Mutational analysis of a minibinder against ribosomal protein bS6

The binding site on the small ribosomal subunit protein bS6 posed a mixed chemical problem. Nonpolar and aromatic side chains lay among charged ones across several strands and an adjoining loop, so a binder had to cover the former while accommodating the latter. All structures and binding effects reported here were computed, not measured, and may be in error.

Target sequence: MEKVMNSYESLFIVDLSNGEDAAKETVTKFTTLIAENGEIIDVADWGKRHLAYPINDMNEGYYTVVTFKAPADFIAELDRLFNIDEAIMRKLVIRLEHEPTAKPAVAEPIAEAAEETAEAPVAAEAAADAE

Starting binder sequence: SEYANESPETKRRRLKLLLGVFLPGPEDEERAKAENTPIAKLLYEIAKKSGGNPIKFAEKLPVEEQVKIYDAQMDFIQ

Backbone model:
């Protein structure tokens, strides 16, 4: 039985307390996880960047954006693993309405985490509503 | 620099990601309000306007303004 593949994009920010090389290892951990459970379309390595506001008294984090396809049930597992890893400062997964490309010209209309489908409520729930 | 080649559509989508990951919890609100970063300023504006959904609020901005905010945030941290 073939699983239905949905399109997603995730931004996650890794703690830099143990240096940039340790942060890159964490990034590799999650991109490998995604590749094992789906298909990576693009990885945008934004690298070390300033945070919009301090988190855990840190002013910088290591940013990565991954565009990928995966079954919806993987998204709950990805979110769970993000939450367990203490190196992840922040994370968000959004579902895309259109198939992503390396040049995603079509992904804008309504790909909102706040309007996420039922199969992805745990992925962005705390971030979107836990205000 | 590398983000300079992103299309406006990609920048708009990624602005929404940035807004989402920086949604403040109760303990973050004072820090987010006090910061001068483009994203923190936008989050403060959203809270001031009755705490609407930040992604929906950003979508209502002109495309050019969304791109300017994204570029400013990306330039600010370089």

The 78-residue binder began with its first helix against the target's strands, while its second, third and fifth helices met the region from target Arg49 to Pro54. Each mutant was made from the working design, meaning the best design up to that point, and compared with it. All mutations were in the binder.

(1) Phe22, in the first helix, was changed to Val. Its ring had rested against target Ile13, Leu51, Ala52, Tyr53, Ile55 and Tyr63, and its backbone had hydrogen-bonded to Tyr53. The mutation was predicted to be strongly detrimental to binding and was discarded. No reliable bound arrangement emerged, which suggested that a short, branched side chain could not replace the ring in this largely nonpolar pocket.

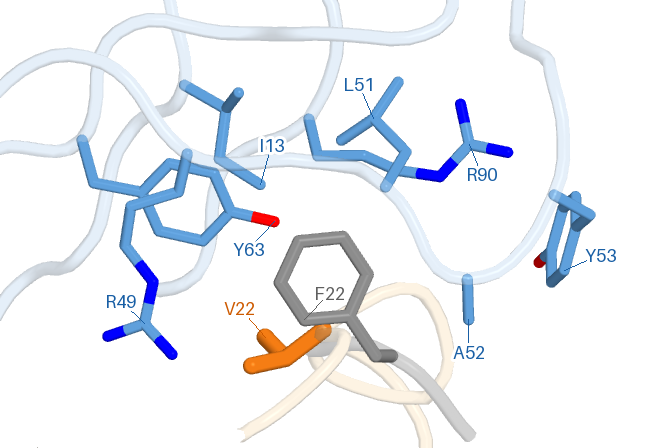
Phe22 to Val near target Ile13, Leu51, Tyr53 and Tyr63, with the old side chain in gray, the new one in orange and target residues in blue. In every panel, a dashed line is a polar contact in that particular model; a bond that most other predictions lack is treated as absent in the text.

(2) Gln73, which grazed target His50 and Ala52 from the fifth helix, was changed to Ile. The variant was predicted to bind tighter and became the working design. The binder shifted on the target, but Ile73 made no lasting contact with it, leaving the gain unexplained.

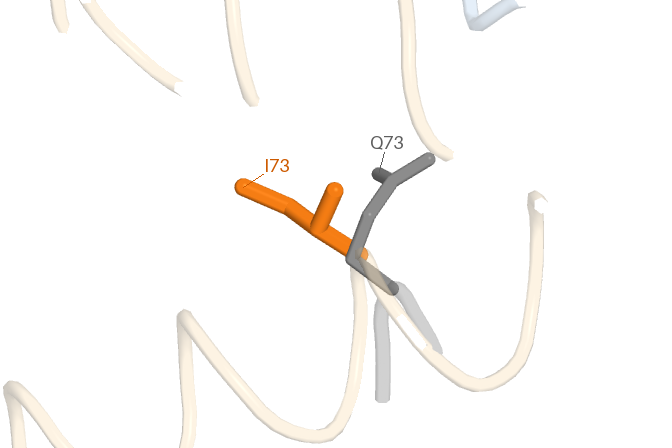
Gln73 to Ile, with the old binder overlaid on the new pose and no target residue near enough to show.

(3) Phe22, still seated among target Ile13, Leu51, Ala52, Tyr53 and Tyr63, was changed to Asp. Predicted binding was greatly weakened, and Phe was kept. Asp22 touched Ala52 and hydrogen-bonded to Tyr63 but lost the other contacts, including the backbone bond to Tyr53. Like Val, it probably left the pocket underfilled, with the added cost of placing a charge there.

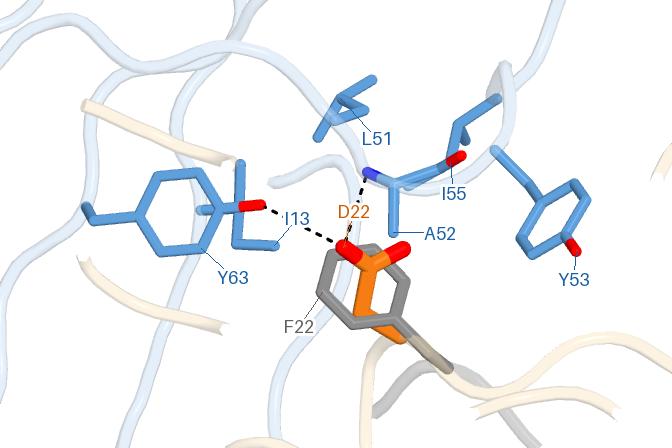
Phe22 to Asp near target Ile13, Ala52, Tyr53 and Tyr63.

(4) Arg14, in the first helix, was changed to His. It had formed salt bridges with target Glu9 and Asp42 and leaned against Trp46. Affinity was estimated to be close to that of the working design, which was retained. His14 hydrogen-bonded to Glu9 and still met Trp46, so the salt bridges appeared dispensable when those contacts remained.

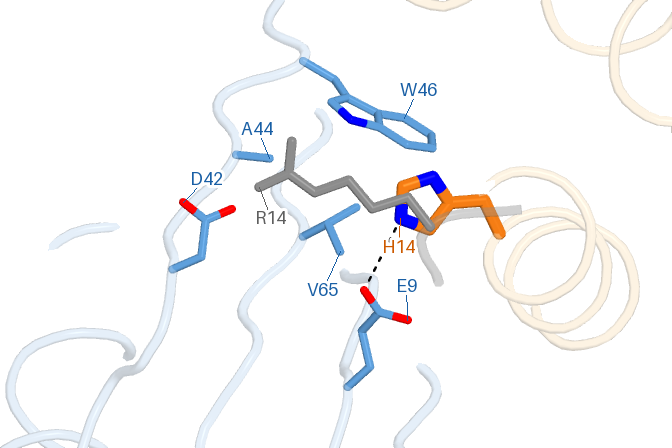
Arg14 to His near target Glu9, Asp42 and Trp46.

(5) Leu17, which lay in the first helix against target Glu9, Ser10, Leu11 and Ile94, was changed to Phe. Modelled binding deteriorated, and Leu was kept. Phe17 reached the same residues plus Leu92, but the binder shifted and its Phe22 lost target Ile13 and Tyr63. The bulkier ring may have disturbed the seating of the helix.

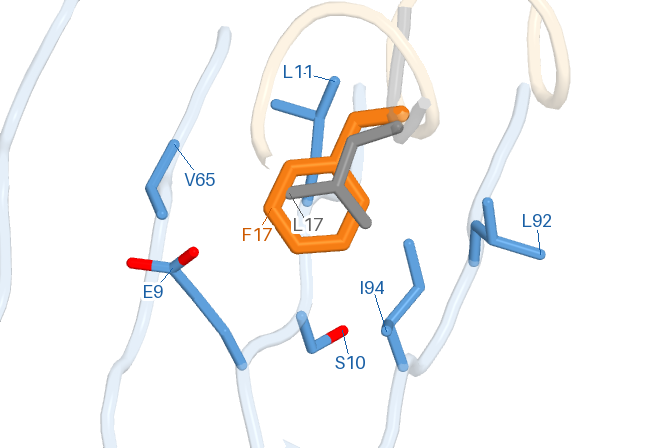
Leu17 to Phe, overlaid on the new pose, near target Glu9, Leu11, Leu92 and Ile94.

(6) Val21, one helical turn further on, was changed to Phe. It had contacted target Leu11, Arg90 and Lys91, with a backbone hydrogen bond to Arg90. The change was predicted to be highly detrimental and was not adopted. Phe21 kept that bond and reached Ile13 but lost Lys91, while binder Phe22 lost Ile13. The two neighboring rings probably competed for limited space.

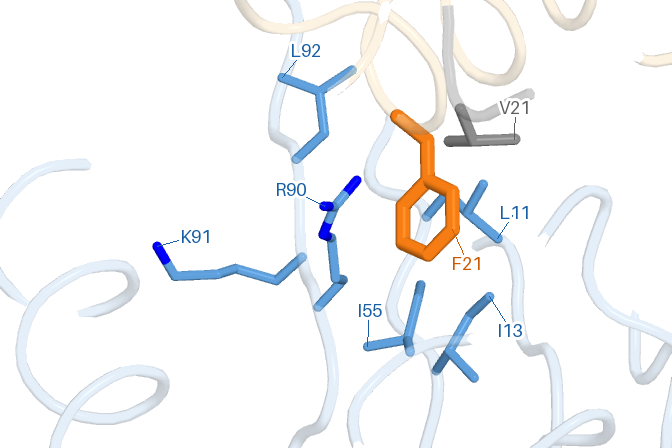
Val21 to Phe near target Leu11, Ile13, Arg90 and Lys91.

(7) Gly52, a loop residue without persistent target contacts, was changed to Ala. The variant and the working design were predicted to bind about equally, so Gly stayed. Ala52 of the binder also remained off the interface, where an added methyl group presumably mattered little.

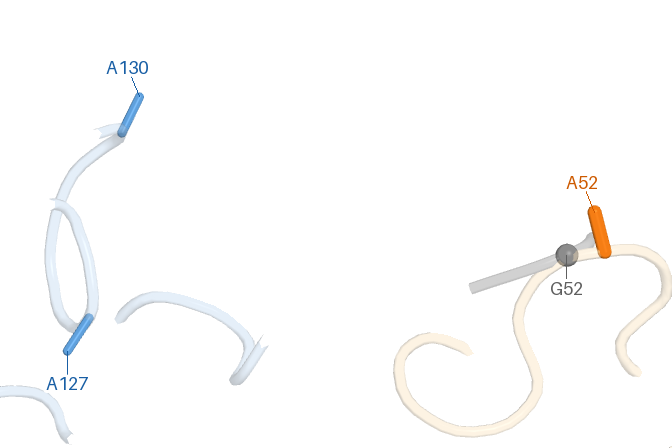
Gly52 to Ala near target Ala127 and Ala130.

(8) Leu61, another loop residue with no stable target contact, was changed to Ile. Predicted binding was essentially unchanged, and the mutation was not retained. Ile61 found no partner either, consistent with a conservative exchange outside the site.

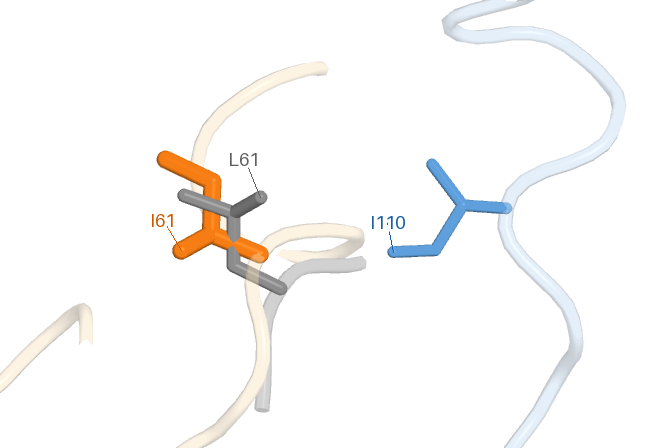
Leu61 to Ile, overlaid on the new pose, near target Ile110.

(9) Leu17, in contact with target Glu9, Ser10, Leu11 and Ile94, was changed to Asn. Estimated affinity was far lower than that of the working design, and Leu remained. Asn17 hydrogen-bonded to Glu9 and still touched Leu11 and Ile94, but a polar amide probably covered these hydrocarbon side chains poorly. Together with the Phe result, this pointed to a need for both nonpolar character and moderate size.

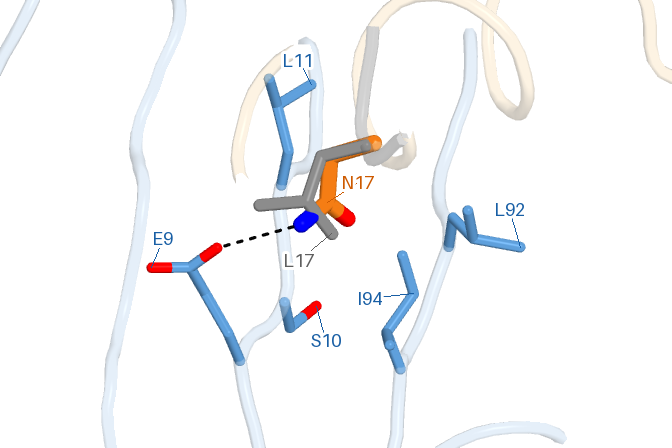
Leu17 to Asn, overlaid on the new pose, near target Glu9, Leu11 and Ile94.

(10) Three mutations were combined: Leu17 to Tyr, Ala40 to Pro in the third helix, and Ile55 to Arg in the fourth. Only Leu17 had held steady contacts, with target Glu9, Ser10, Leu11 and Ile94. Modelled binding deteriorated sharply, and all three were dropped. Tyr17 lost Ser10 and added target Val65 and Leu92, Pro40 brushed target Ala52, and Arg55 met target Ala118. An oversized ring at position 17 or a proline within a helix could each have been costly, but their effects could not be separated.

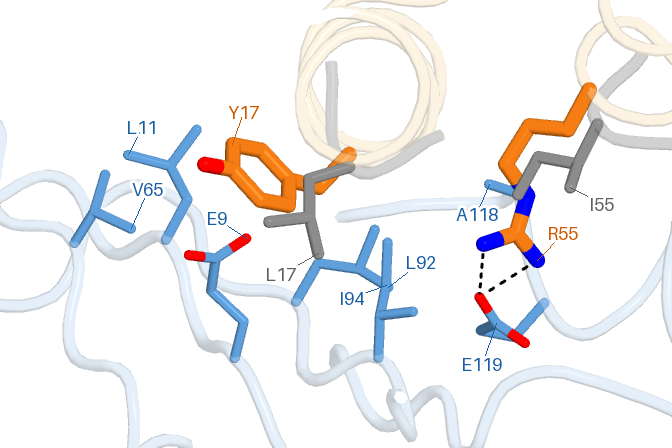
Leu17 to Tyr and Ile55 to Arg, with target Leu11, Val65, Ile94 and Ala118.

(11) Tyr3, in the N-terminal loop and without a steady target partner, was changed to Trp. The mutation was predicted to be strongly beneficial and was carried forward. Trp3 only skimmed target Arg49. As the binder shifted, its Asp28 gained a salt bridge with target Arg90 and its Arg31 met target Tyr53. Both contacts had also appeared in mutants 6 and 9, however, so they did not by themselves explain the gain.

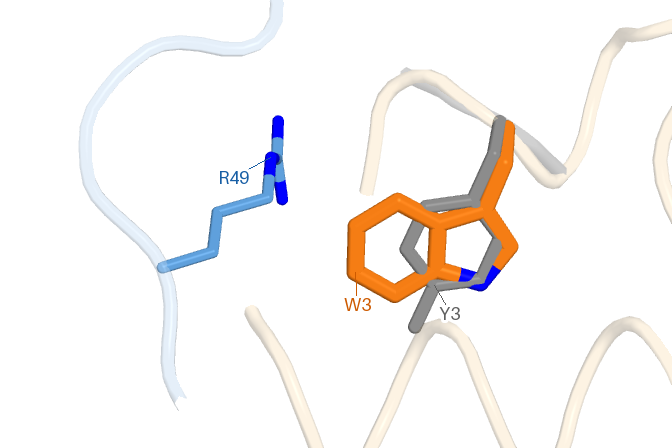
Tyr3 to Trp, overlaid on the new pose, near target Arg49.

(12) Glu2, which had no regular target contact in the same loop, was changed to Pro. The two designs were predicted to bind much the same, and Glu was kept. Pro2 likewise stayed clear of the target, and the chain end probably accommodated its rigidity easily.

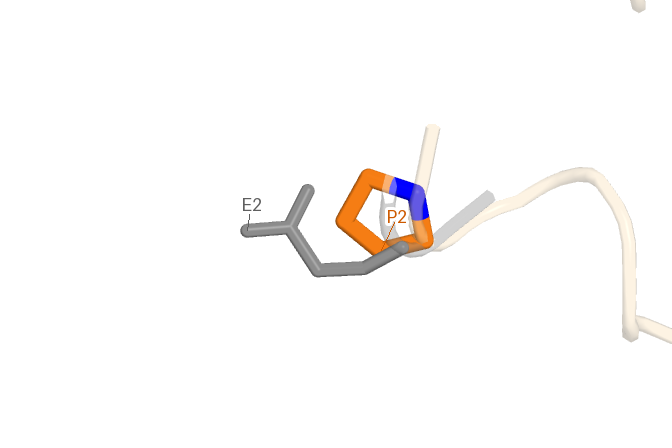
Glu2 to Pro, with no target residue near enough to show.

(13) Lys68, in the fifth helix and salt-bridged to the target's terminal Glu131, was changed to Arg. Computed binding was about unchanged, so Lys remained. Arg68 held no lasting contact, suggesting that this outlying bridge had contributed little.

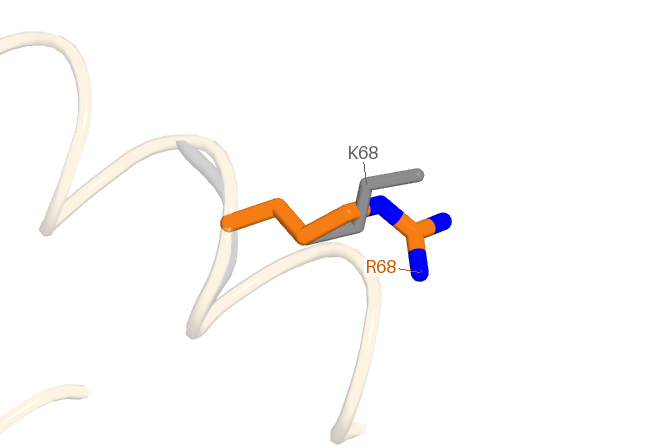
Lys68 to Arg, overlaid on the new pose, with no target residue near enough to show.

(14) Val21 was changed to Trp. It now touched target Leu11, Ile13, Arg90 and Lys91 and still made its backbone bond to Arg90. Affinity was estimated to fall far below that of the working design, and the mutant was rejected. Trp21 lost that bond, along with Leu11 and Lys91, and extended to Leu51 and Ala52, while binder Phe22 lost target Leu51 and Tyr63. As with Phe, a large ring seemed to intrude on its neighbor's pocket.

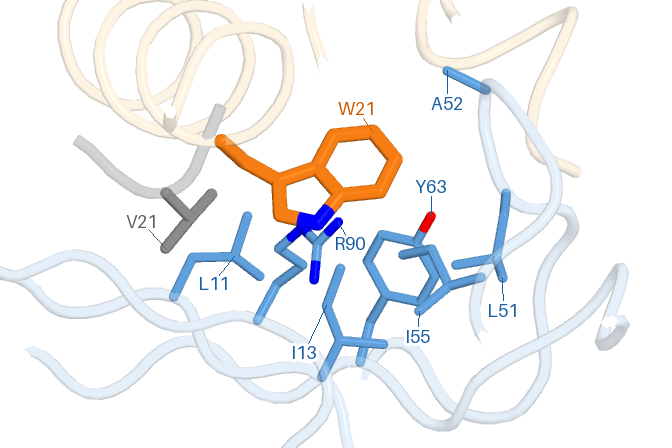
Val21 to Trp near target Ile13, Leu51, Ala52 and Arg90.

(15) Trp3 to Ser, Ala4 to Glu and Ala32 to Phe were tested together. Trp3 had lightly touched target Arg49, the adjacent Ala4 had no steady partner, and Ala32 had grazed target Tyr53 from the second helix. Predicted binding deteriorated, and none was retained. Ser3 and Glu4 made no stable contacts. Phe32 lay against Tyr53, but binder Asp28 lost its hydrogen bond to that residue and its salt bridge with target Arg90. Removing Trp3 was a plausible cause given mutant 11, although this combination did not isolate it.

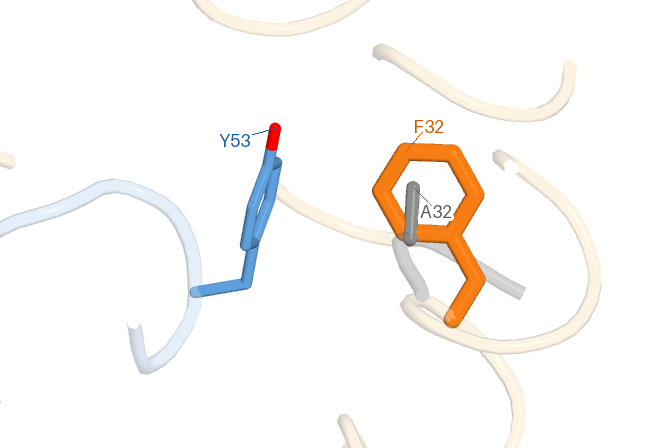
Ala32 to Phe, overlaid on the new pose, near target Tyr53.

(16) Val21, lying against target Leu11, Ile13, Arg90 and Lys91, was changed to Thr. The exchange was computed to be severely detrimental, and Val stayed. Thr21 kept Leu11 and Arg90 but lost Ile13, Lys91 and the backbone bond to Arg90. Because Thr resembles Val in shape, with a hydroxyl replacing a methyl, the position appeared sensitive to polarity as well as bulk.

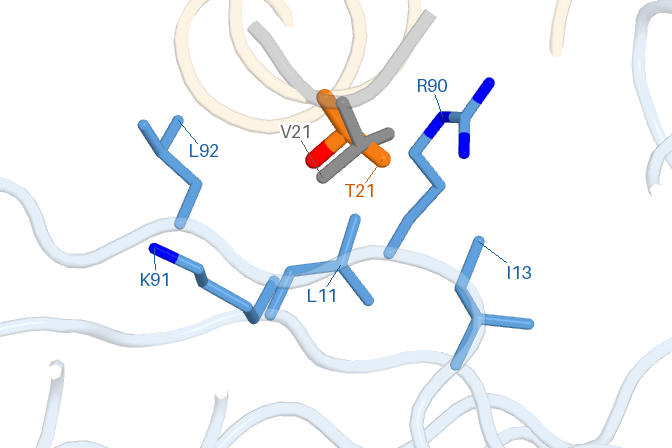
Val21 to Thr near target Leu11, Ile13, Arg90 and Lys91.

(17) Pro24 to Gly, Ile39 to Ala and Ala72 to Met were introduced together. Pro24 had brushed target Tyr53 and Arg90 from a loop, Ile39 had met target Ala52 from the third helix, and Ala72 in the fifth had no steady contact. The variant was predicted to bind tighter and became the working design. Ala39 still met Ala52, whereas Gly24 and Met72 had no lasting partners. Binder Arg14 regained salt bridges with target Glu9 and Asp42, and binder Leu18 met target Trp46, although some fifth-helix contacts were lost. The first helix may have settled more favorably, but no single mutation could be credited.

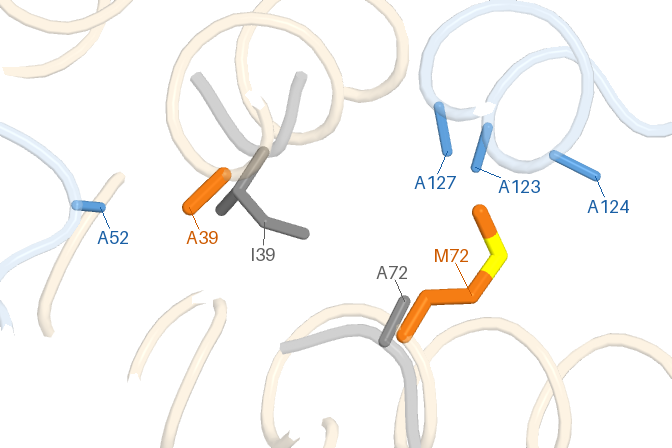
Ile39 to Ala and Ala72 to Met, overlaid on the new pose, with target Ala52, Ala123, Ala124 and Ala127.

(18) Glu2, now salt-bridged to target Arg49, was changed to Phe. Predicted binding was comparable to that of the working design, which was kept. Phe2 lay against target Trp46 and Arg49, so aromatic contact may have roughly offset the lost charge pair.

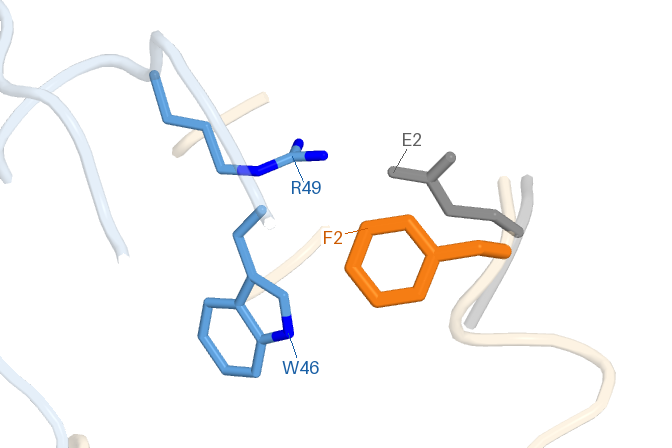
Glu2 to Phe, overlaid on the new pose, near target Trp46 and Arg49.

(19) Phe76, which made only glancing contact with target His50 from the fifth helix, was changed to Tyr. Estimated affinity stayed close to that of the working design, and Phe was retained. Tyr76 touched His50 just as lightly, and its hydroxyl apparently added little.

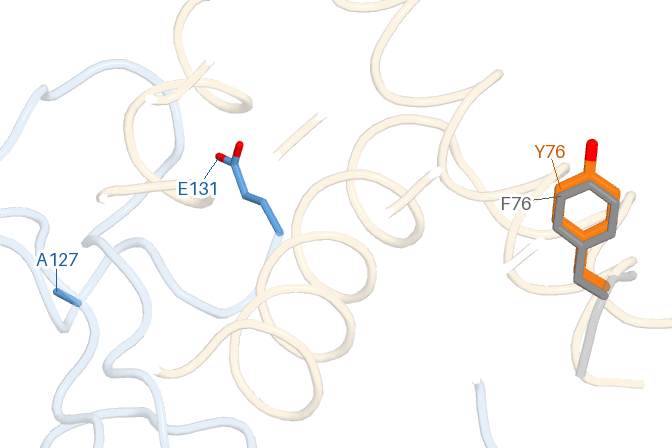
Phe76 to Tyr near target Ala127 and Glu131.

The best design overall was mutant 17, which carried Tyr3 to Trp, Pro24 to Gly, Ile39 to Ala, Ala72 to Met and Gln73 to Ile. It was predicted to bind far better than the starting design, with a confidently modelled interface.

Final binder sequence: SEWANESPETKRRRLKLLLGVFLGGPEDEERAKAENTPAAKLLYEIAKKSGGNPIKFAEKLPVEEQVKIYDMIMDFIQ

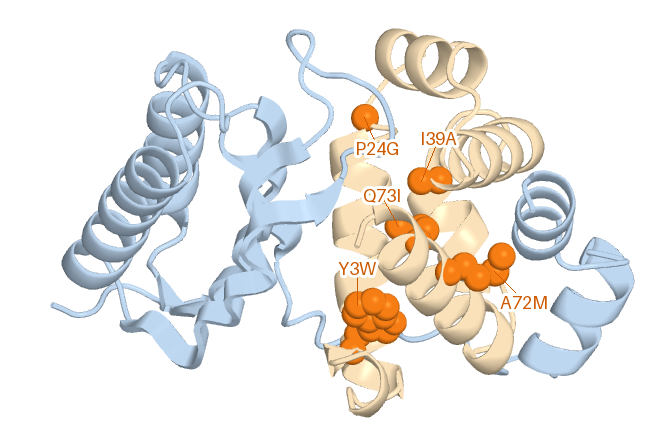
The final complex, with the target in pale blue, the binder in pale orange and side chains that differ from the start as orange spheres.

Overall, the predictions favored a closely fitted nonpolar core on the binder's first helix. Position 17 suited a medium aliphatic side chain, Leu, over target Leu11 and Ile94. Position 21 suited the small, nonpolar Val, with its backbone bonded to target Arg90. Position 22 suited the Phe ring among target Ile13, Leu51, Ala52, Tyr53 and Tyr63. The substitutions to avoid, according to these models, were aromatic rings at 17 or 21, a small side chain at 22, and polar groups at any of the three, even when they added a hydrogen bond.

The rim was more permissive, accepting Arg or His at binder position 14 beside target Glu9, and Glu or Phe at position 2 beside target Arg49. Binder Asp28, Arg31, Ala32 and Glu35 surrounded target Tyr53 in the final model, though none was tested alone. The predicted gains came from outside the core, with Trp at 3, Ile at 73, and the combination of Gly24, Ala39 and Met72, for reasons that direct contacts did not settle. The predictions thus favored preserving Leu17, Val21 and Phe22 while varying the positions around them.